# What the Head Decoration Protein Asks of a Minibinder

Start with Lys26. On this target it is a positive charge at the head of a threonine-rich stretch, Tyr27, Thr28, Thr29, Gly30 and Thr31, and any binder that settles here has to live with it. The target is the head decoration protein from a Neisseriales bacterium; proteins of this family stud the outside of phage heads. Around that stretch lie Tyr89, Val85 and Pro87 on strands, and loops carrying Gln14, Arg42 and Thr75.

One caution before we begin: the structures and the outcomes in this talk are all computed, and none of them has been measured.

Target: MEVKMPNVFKDEYQNYDNLLTEATVKYTTGTETLQKGNKLKRGAVLGYISGTDKVTLVNKGATDTSKSVYCILATDIDATDKDMVVPVYYSGGFNTRNLTFGGNDTYKDHKLSARLVSIFFNSIPRG

Our binder is a small protein of 64 residues, with one main helix and several strands.

Starting design: SPRMRMKEPKLSKKERKELIKKLKKQAKKKGQPFAFYKDKKTGKPYLLIQVGKNTWELWELVPQ

Computed backbone of the complex, before any changes:
């Protein structure tokens, strides 16, 4: 939008108190144990199951810590019959169209918990 | 497990193809759609991930 206040300087808004710094959110990765019973695609959003050191598809209705986002599955995995060691992303920006969640959950249900662990949901308008 | 940053490997096209071929064999042998590999000569760790049916991505892993 064209500036309506011609005496307002760009420097005045950008660096007034130096609160803002340039930062880049890096993708970080590692491995986790995907709990038996999960058949999931790349982009499945995973929660951590406290006490088991395993991850499972996140679900806001869960009664344990897996109700909150921990990581994102990096590859398609069929762990139906056994626990499986899988590659995951711990941080970065992710397109909401490529994310999947448990039950009837949407990215809006998990946006806060994801942000708290450096996972940022990016909604790309209209495709 | 330790958390690592991913960056694009500094490999020639030939070196990248050869490493991907090697790591696909490793992944298939273990029945896994991914493979971790540490190059014995350079000490550099790599991760190969299957991101589609016939599509694999190769990353170099660096400490966070």
């Amino acid at each position: 939008m064209e500036v309506k206040m011609p005496n307002v300087f760009k420097d005045e808004y950008q660096n007034y108190d130096n609160l803002l710094t340039e930062a880049t959110v890096k993708y970080t990765t590692g491995t986790e144990t995907l709990q038996k019973g999960n058949k999931l695609k790349r982009g499945a959003v995973l929660g951590y199951i406290s006490g088991t050191d395993k991850v499972t598809l996140v679900n806001k209705g869960a009664t344990d810590t897996s109700k909150s986002v921990y990581c994102i599955l990096a590859t398609d995995i069929d762990a139906t019959d056994k626990d499986m060691v899988v590659p995951v992303y711990y941080s970065g920006g992710f397109n909401t169209r490529n994310l999947t969640f448990g039950g009837n959950d949407t990215y809006k249900d998990h946006k806060l918990s994801a942000r708290l662990v450096s996972i940022f949901f990016n909604s790309i308008p209209r495709g | 497990s330790p958390r690592m940053r991913m960056k694009e490997p500094k490999l020639s096209k030939k070196e990248r193809k050869e490493l991907i071929k090697k790591l696909k064999k490793q992944a298939k042998k273990k029945g896994q759609p991914f493979a971790f590999y540490k190059d014995k000569k350079t000490g550099k760790p790599y991760l190969l991930i299957q991101v589609g049916k016939n599509t694999w991505e190769l990353w170099e892993l660096v400490p966070q």

No pose of this starting sequence on the target is predicted with confidence, so at first we cannot say what its residues touch. It is our first working design. With each substitution, try guessing before I tell you.

## 1. Lys22Leu, Phe36Leu and Leu61Phe

Three binder positions change together. Lys22, on the helix, becomes a nonpolar leucine; Phe36, on the second strand, loses its ring; Leu61, on the fourth strand, gains one. The old contacts are unknown.

Predicted binding is reduced, and the working design stays as it was. The new design has no trustworthy pose either, so the contacts cannot explain the drop or divide the blame.

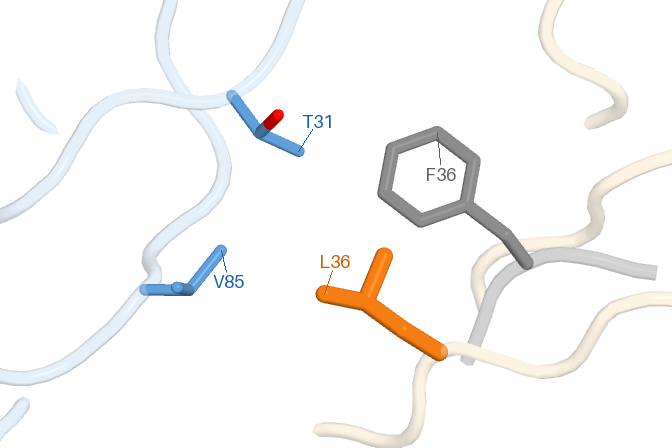
Phe36Leu, with the old side chain gray, the new one orange, and the target's Thr31 and Val85 blue. Each close-up shows one of several predicted models, with close polar atoms joined by dashes; the text counts only contacts that most of the models share.

## 2. Arg5Lys

Now a single, conservative substitution on the binder's first strand. Arginine and lysine both carry a positive charge, and again we have no reliable old contacts for this position.

This design also comes out with reduced predicted binding, so we set it aside. Still without a dependable pose, we have no contact to point to. All we learn is that keeping the charge does not help.

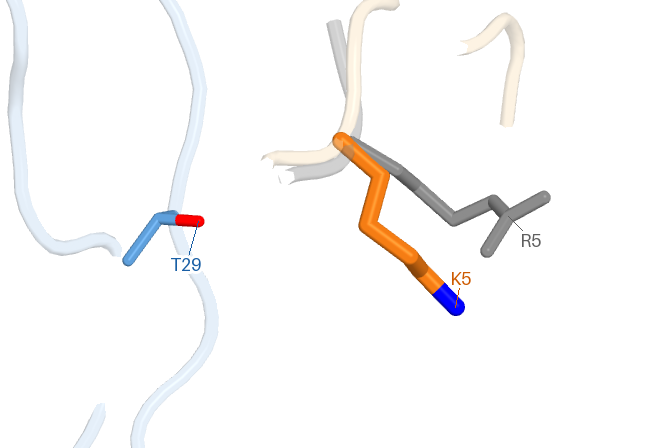
Arg5Lys, with the old binder laid onto the new pose, beside the target's Thr29.

## 3. Arg3Ile, Arg5Asn and Met6Phe

Here the binder's leading segment changes more heavily. Arg3, in the loop, and Arg5, on the first strand, both lose their positive charge, while Met6 next door takes on an aromatic ring.

Predicted binding is reduced once more, and the working design is still the starting one. The pose remains uncertain, so no one substitution can be singled out.

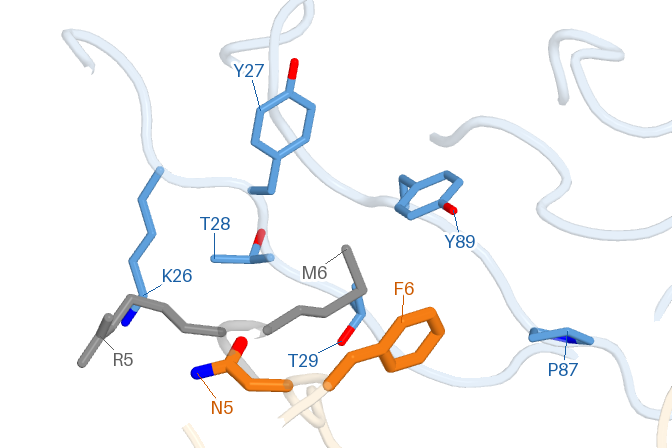
Met6Phe and Arg5Asn, with the target's Lys26, Tyr27, Thr28, Thr29, Pro87 and Tyr89.

## 4. Phe34Lys

Phe34 sits on the binder's second strand. The substitution trades a nonpolar aromatic ring for a flexible, positively charged chain.

The result is reduced predicted binding, and we keep what we had. There is no confident pose before or after, but losing a nonpolar ring at this position is a plausible cost.

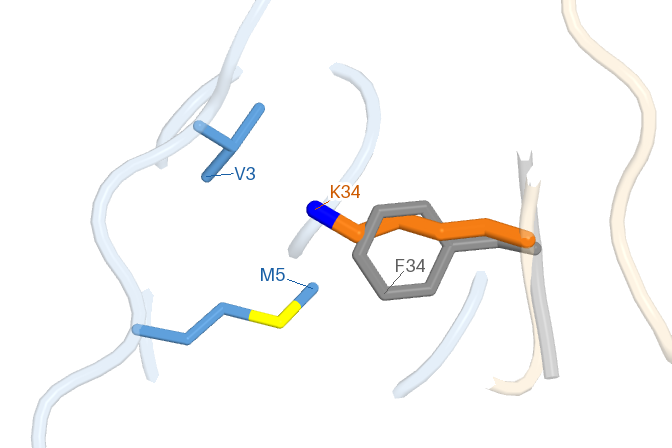
Phe34Lys, with the old binder laid onto the new pose, beside the target's Val3 and Met5.

## 5. Met4Tyr, Arg5Tyr and Glu8Ile

Back to the first strand. Met4 and Arg5 both become tyrosine, and Glu8, in the loop just after, becomes isoleucine. Two charges disappear and two aromatic rings arrive.

Predicted binding is greatly improved, and this becomes the working design. A confident pose now appears. Tyr4 pairs backbone to backbone with the target's Thr29, Tyr5 lies against Lys26 and Thr28, and Ile8 only grazes Asn7 and Glu12. Removing Arg5's positive charge from beside Lys26 probably helps, though the three substitutions came together and none can claim the gain.

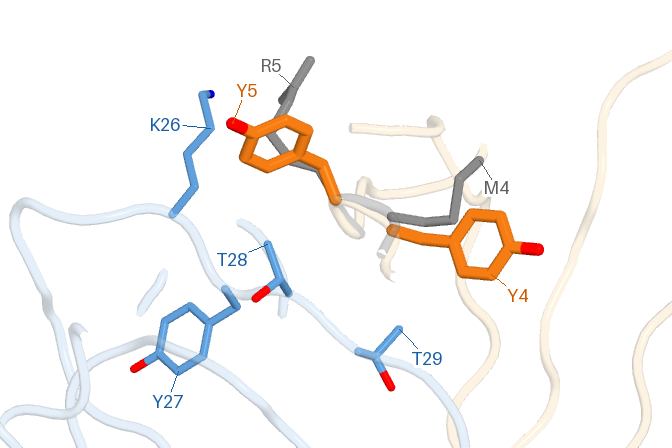
Arg5Tyr and Met4Tyr, with the old binder laid onto the new pose, beside the target's Lys26, Tyr27, Thr28 and Thr29.

## 6. Met6Tyr

With a pose in hand, we can say what a residue does before changing it. Met6, on the first strand, shares a backbone-to-backbone hydrogen bond with the target's Tyr27, and its side chain rests on Tyr27, Thr28, Thr29 and Tyr89. If tyrosine suits positions 4 and 5, does it suit 6?

Predicted binding is greatly reduced, so Met6 stays. The confident pose is lost altogether. Tyrosine is bulkier and more rigid than methionine, and may simply not fit among those neighbors.

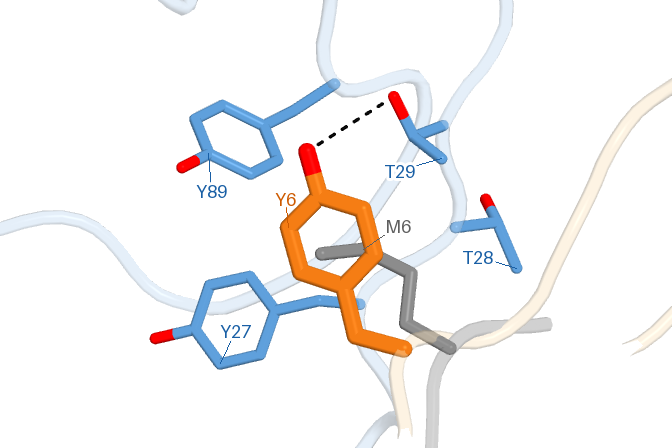
Met6Tyr, with the target's Tyr27, Thr28, Thr29 and Tyr89.

## 7. Glu57Asp

Glu57, on the fourth strand, forms a salt bridge with the target's Arg42. Aspartate keeps the negative charge on a shorter side chain.

Predicted binding is improved, and Asp57 joins the working design. The salt bridge is gone, and Asp57 lies against Gln14 instead. Losing an ion pair would not normally be expected to help, so the contacts leave this gain unexplained.

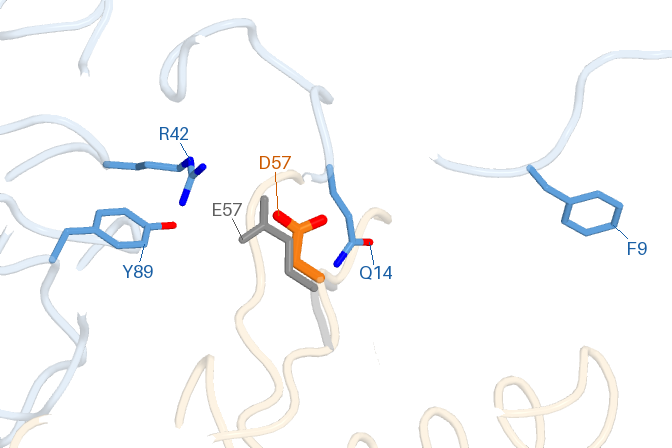
Glu57Asp, with the target's Phe9, Gln14, Arg42 and Tyr89.

## 8. Pro2Lys, Leu58Val and Leu61Tyr

Pro2, in the leading loop, lightly touches the target's Thr29 and Gly30. On the fourth strand, Leu58 gives a hydrogen bond from its backbone to Gln14, and Leu61 brushes Thr29. All three change at once.

This time predicted binding is greatly reduced, and the working design is kept. The confident pose vanishes, and with it every contact we might have compared. The three cannot be separated.

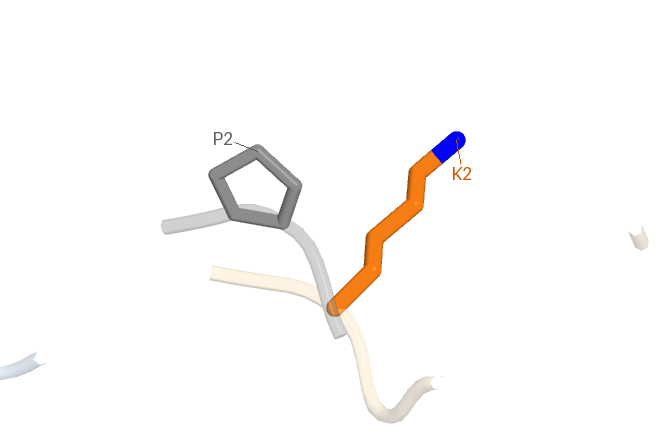
Pro2Lys, with the variant laid onto the earlier design's pose; no target residue is close enough to be drawn.

## 9. Tyr5His, Arg16Phe and Phe36Leu

Tyr5 lies on the target's Lys26 and Thr28. Arg16, on the helix, just reaches Gln14, and Phe36, on the second strand, covers Thr31. They become histidine, phenylalanine and leucine.

Predicted binding is reduced, and we carry nothing forward. His5 keeps both of Tyr5's neighbors, and Phe16 finds the target's Phe9, but Leu36 hardly meets Thr31. The whole pose shifts: Trp59 gains Asn7, Gln64 gains Thr28, and Asp57 loses Gln14. Leucine's smaller, ringless side chain may explain the weaker cover at Thr31, but not necessarily the outcome.

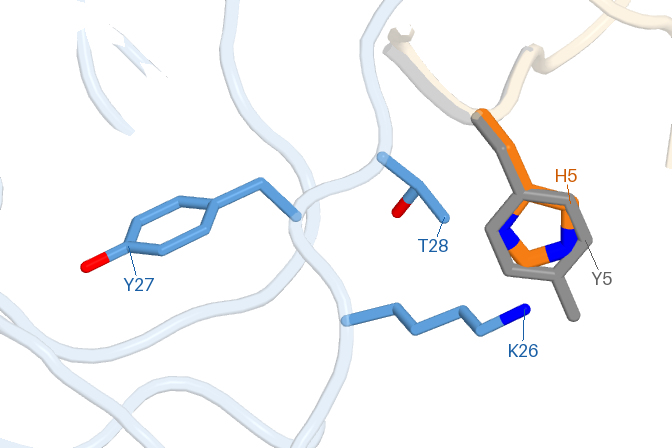
Tyr5His, with the target's Lys26, Tyr27 and Thr28.

## 10. Tyr5Arg, Leu47Ala and Asp57Glu

Tyr5 is again on Lys26 and Thr28, Leu47 on the third strand lightly touches Thr29, and Asp57 lies on Gln14. This design puts arginine at 5, trims 47 to alanine and restores glutamate at 57.

Predicted binding is greatly reduced, and the working design stands. Arg5 and Ala47 hold no steady contact with the target, and Glu57 lands on Val8 in a shifted pose. An arginine next to Lys26 sets like charges against each other, a likely contributor among the three.

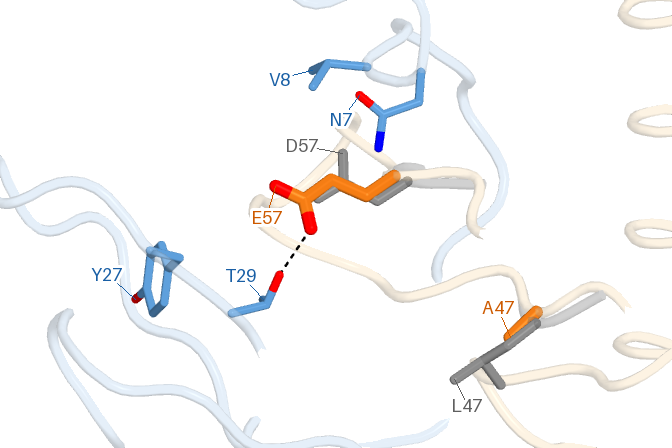
Asp57Glu and Leu47Ala, with the old binder laid onto the new pose, beside the target's Asn7, Val8, Tyr27 and Thr29.

## 11. Phe34Tyr

Phe34 rests on the target's Val85 and Pro87. Tyrosine keeps the ring and adds a hydroxyl, and it is the only substitution here.

Predicted binding is about unchanged, and the working design keeps its phenylalanine. Tyr34's side chain hydrogen-bonds to the backbone of Val85 while its ring still covers Val85 and Pro87, now with Val86. The ring probably does most of the work, with the extra polar contact adding little by itself.

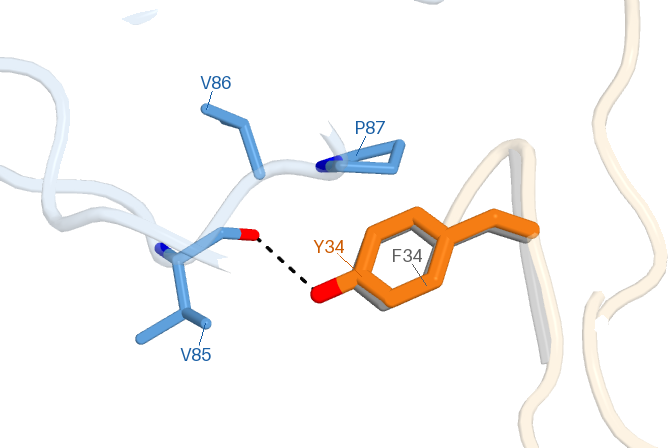
Phe34Tyr, with the target's Val85, Val86 and Pro87.

## 12. Met6Gln, Leu47Met and Gln64Glu

Met6 pairs with Tyr27 through the backbone and lies on Tyr27, Thr29 and Tyr89. Leu47 and Gln64, the latter in the closing loop, make only light contact, with Thr29 and Thr28 respectively.

Predicted binding is reduced, and we move on without these changes. Gln6 keeps the backbone bond but covers only Thr29. Met47 grazes Thr29, Thr31 and Pro87, and Glu64 is much as before. Glutamine's polar side chain is probably a poorer partner for the two tyrosine rings than methionine.

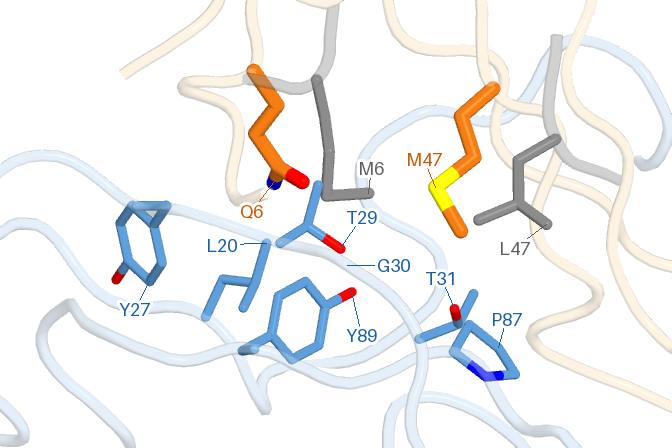
Met6Gln and Leu47Met, with the target's Leu20, Tyr27, Thr29, Gly30, Thr31, Pro87 and Tyr89.

## 13. Ser1Asp, Tyr5Leu and Trp59Leu

Ser1, in the leading loop, uses its side chain to hydrogen-bond the backbone of Thr31. Tyr5 covers Lys26 and Thr28, and Trp59, on the fourth strand, covers Gln14.

Predicted binding is greatly reduced, so the working design is untouched. Asp1 still hydrogen-bonds with Thr31, Leu5 keeps Lys26 but not Thr28, and Leu59 has no steady contact. Leucine is much smaller than tryptophan, which may account for the lost contact at Gln14; the overall drop belongs to all three.

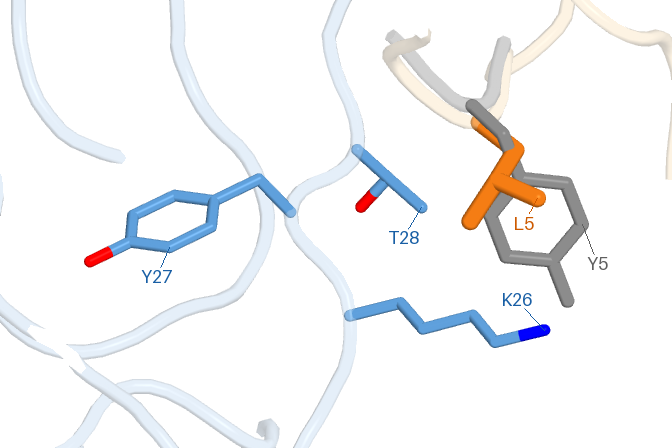
Tyr5Leu, with the target's Lys26, Tyr27 and Thr28.

## 14. Tyr4Gln, Tyr5Asp and Phe36Ile

Tyr4 pairs with Thr29 through the backbone, Tyr5 lies on Lys26 and Thr28, and Phe36 lies on Thr31. Three aromatic rings leave together. Might Asp5's negative charge appeal to Lys26?

Predicted binding is greatly reduced, and all three aromatics remain. No confident pose survives. Giving up so much ring surface is a likely cost, and any attraction to Lys26 does not make up for it.

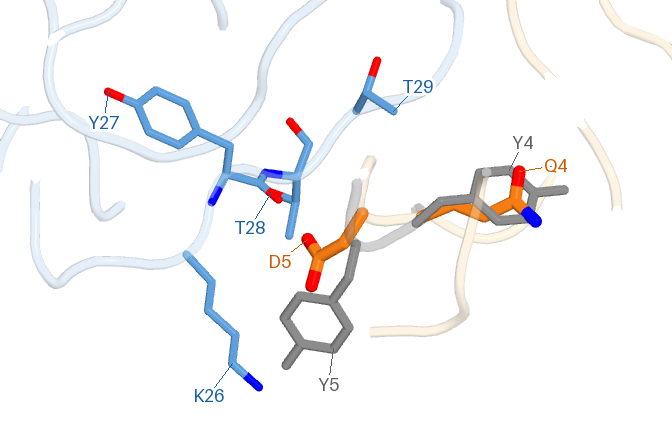
Tyr4Gln and Tyr5Asp, with the variant laid onto the earlier design's pose, beside the target's Lys26, Tyr27, Thr28 and Thr29.

## 15. Ser1Tyr, Tyr5Arg and Leu58Ile

Ser1 holds the backbone of Thr31, Tyr5 covers Lys26 and Thr28, and Leu58 offers its backbone to Gln14. Arginine now returns to position 5 in new company.

The outcome is greatly reduced predicted binding, and no change to the working design. Arg5 sits close to Lys26, where like charges should repel. Tyr1 leans on Thr31 without Ser1's hydrogen bond, Ile58 loses its hold on Gln14, and as the pose shifts Pro33 leaves Ile77.

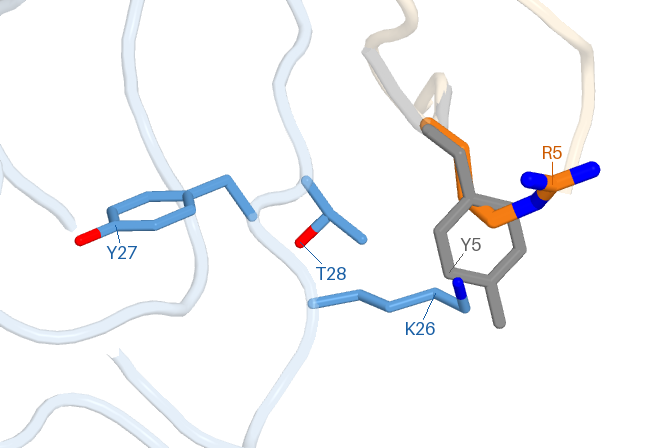
Tyr5Arg, with the target's Lys26, Tyr27 and Thr28.

## 16. Phe34Tyr, Gln50Arg and Thr55Gln

Phe34Tyr comes back with two companions. Phe34 covers Val85 and Pro87; Gln50, on the third strand, hydrogen-bonds to Thr75 through its backbone; Thr55, on the fourth, lies against Tyr16.

Predicted binding is improved, and all three enter the working design. Tyr34 hydrogen-bonds to the backbone of Val85 and covers Pro87. Arg50 keeps the same backbone bond, and Gln55 only brushes Asn15. Since Phe34Tyr alone changed little, the gain seems to need one or both companions, but their contacts don't show how.

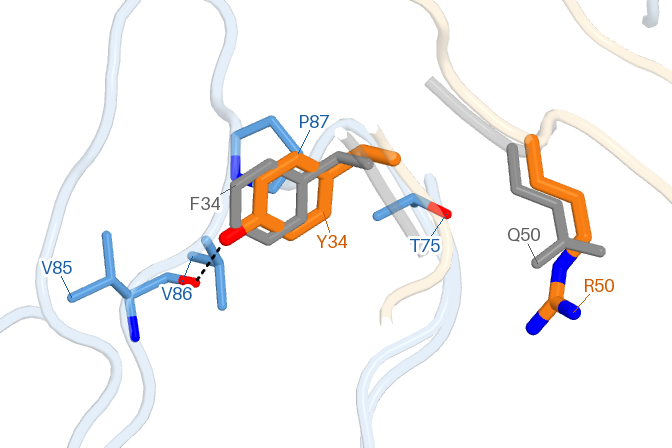
Phe34Tyr and Gln50Arg, with the target's Thr75, Val85, Val86 and Pro87.

## 17. Lys17Glu, Phe36Met and Lys40Pro

Lys17, on the helix, and Lys40, in a loop, have no steady contact with the target. Phe36 covers Thr31. The substitutions bring in a negative charge, a flexible nonpolar chain and a rigid proline.

Predicted binding is improved, and the working design takes all three. Glu17 barely meets Tyr13, Met36 has a lighter touch on Thr31 than Phe36 had, and Pro40 meets nothing. The contacts do not account for the gain.

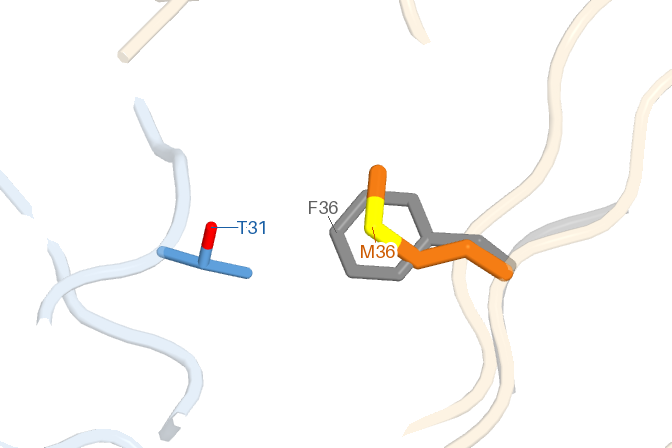
Phe36Met, with the target's Thr31.

## 18. Tyr5Ile

Position 5 once more, alone this time. Tyr5 covers Lys26 and Thr28; isoleucine is nonpolar and uncharged, but has no ring.

Predicted binding is about unchanged, and Tyr5 stays. Ile5 keeps Lys26 and gives up Thr28, which Met6 picks up. An uncharged side chain of fair size may be enough here, ring or no ring.

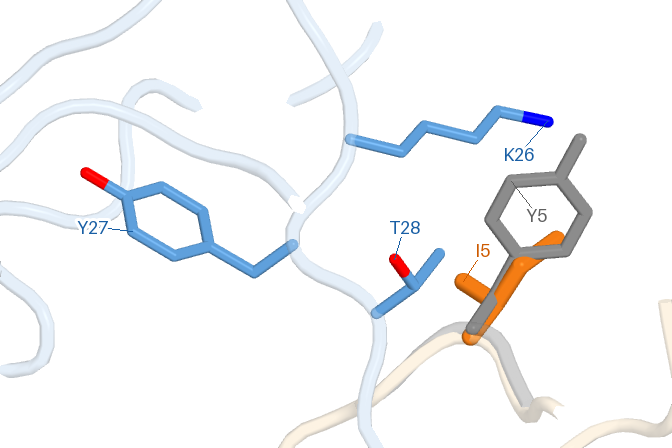
Tyr5Ile, with the target's Lys26, Tyr27 and Thr28.

## The design we end with

The best design overall is the one that took in Lys17Glu, Phe36Met and Lys40Pro on top of the earlier gains. Its predicted binding is greatly improved over the start, and its pose is now predicted with confidence.

Final design: SPRYYMKIPKLSKKEREELIKKLKKQAKKKGQPYAMYKDPKTGKPYLLIRVGKNQWDLWELVPQ

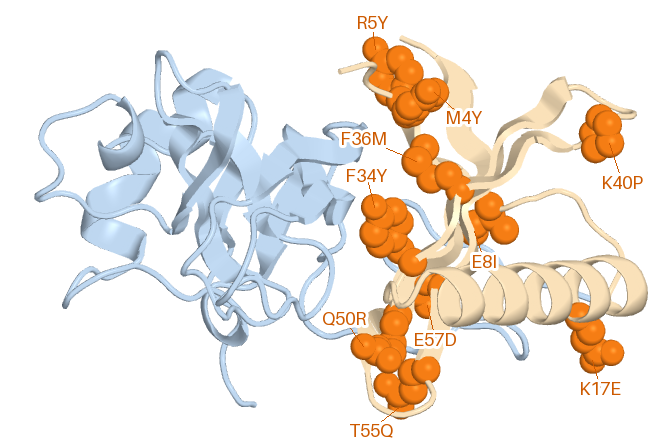
The whole final complex, with the target pale blue, the binder pale orange, and the side chains that differ from the start as orange spheres.

## What this target wants from a binder

The predictions favor a first strand that runs along the target's Tyr27 to Thr29, held by backbone hydrogen bonds from binder positions 4 and 6. Position 6 wants methionine: tyrosine alone is predicted to be very costly, and glutamine and phenylalanine appear only in weaker combinations. Position 5, beside Lys26, favors an uncharged side chain of some size. Tyrosine and isoleucine are predicted to serve about equally, while arginine is best avoided; aspartate also fared badly, though in company.

Just ahead of that strand, Ser1 reaches the backbone of Thr31, and Arg3 hydrogen-bonds with Tyr70 and lies on Tyr90. The changes tried at both came only in losing groups, so keeping them is sensible rather than proven.

Against Val85, Val86 and Pro87, position 34 wants an aromatic ring, with phenylalanine and tyrosine nearly interchangeable and lysine a poor choice. On the fourth strand, aspartate is predicted to beat glutamate at 57, and in the final design its side chain hydrogen-bonds to the backbone of Asn15. Leu58 meets Gln14 through its backbone, yet valine and isoleucine there both came with large losses, so leucine is the cautious choice. So is tryptophan at 59.

Some gains, including those that brought Arg50 and Pro40, have no visible cause in the contacts. Treat them as features of this design, not as rules for the next one.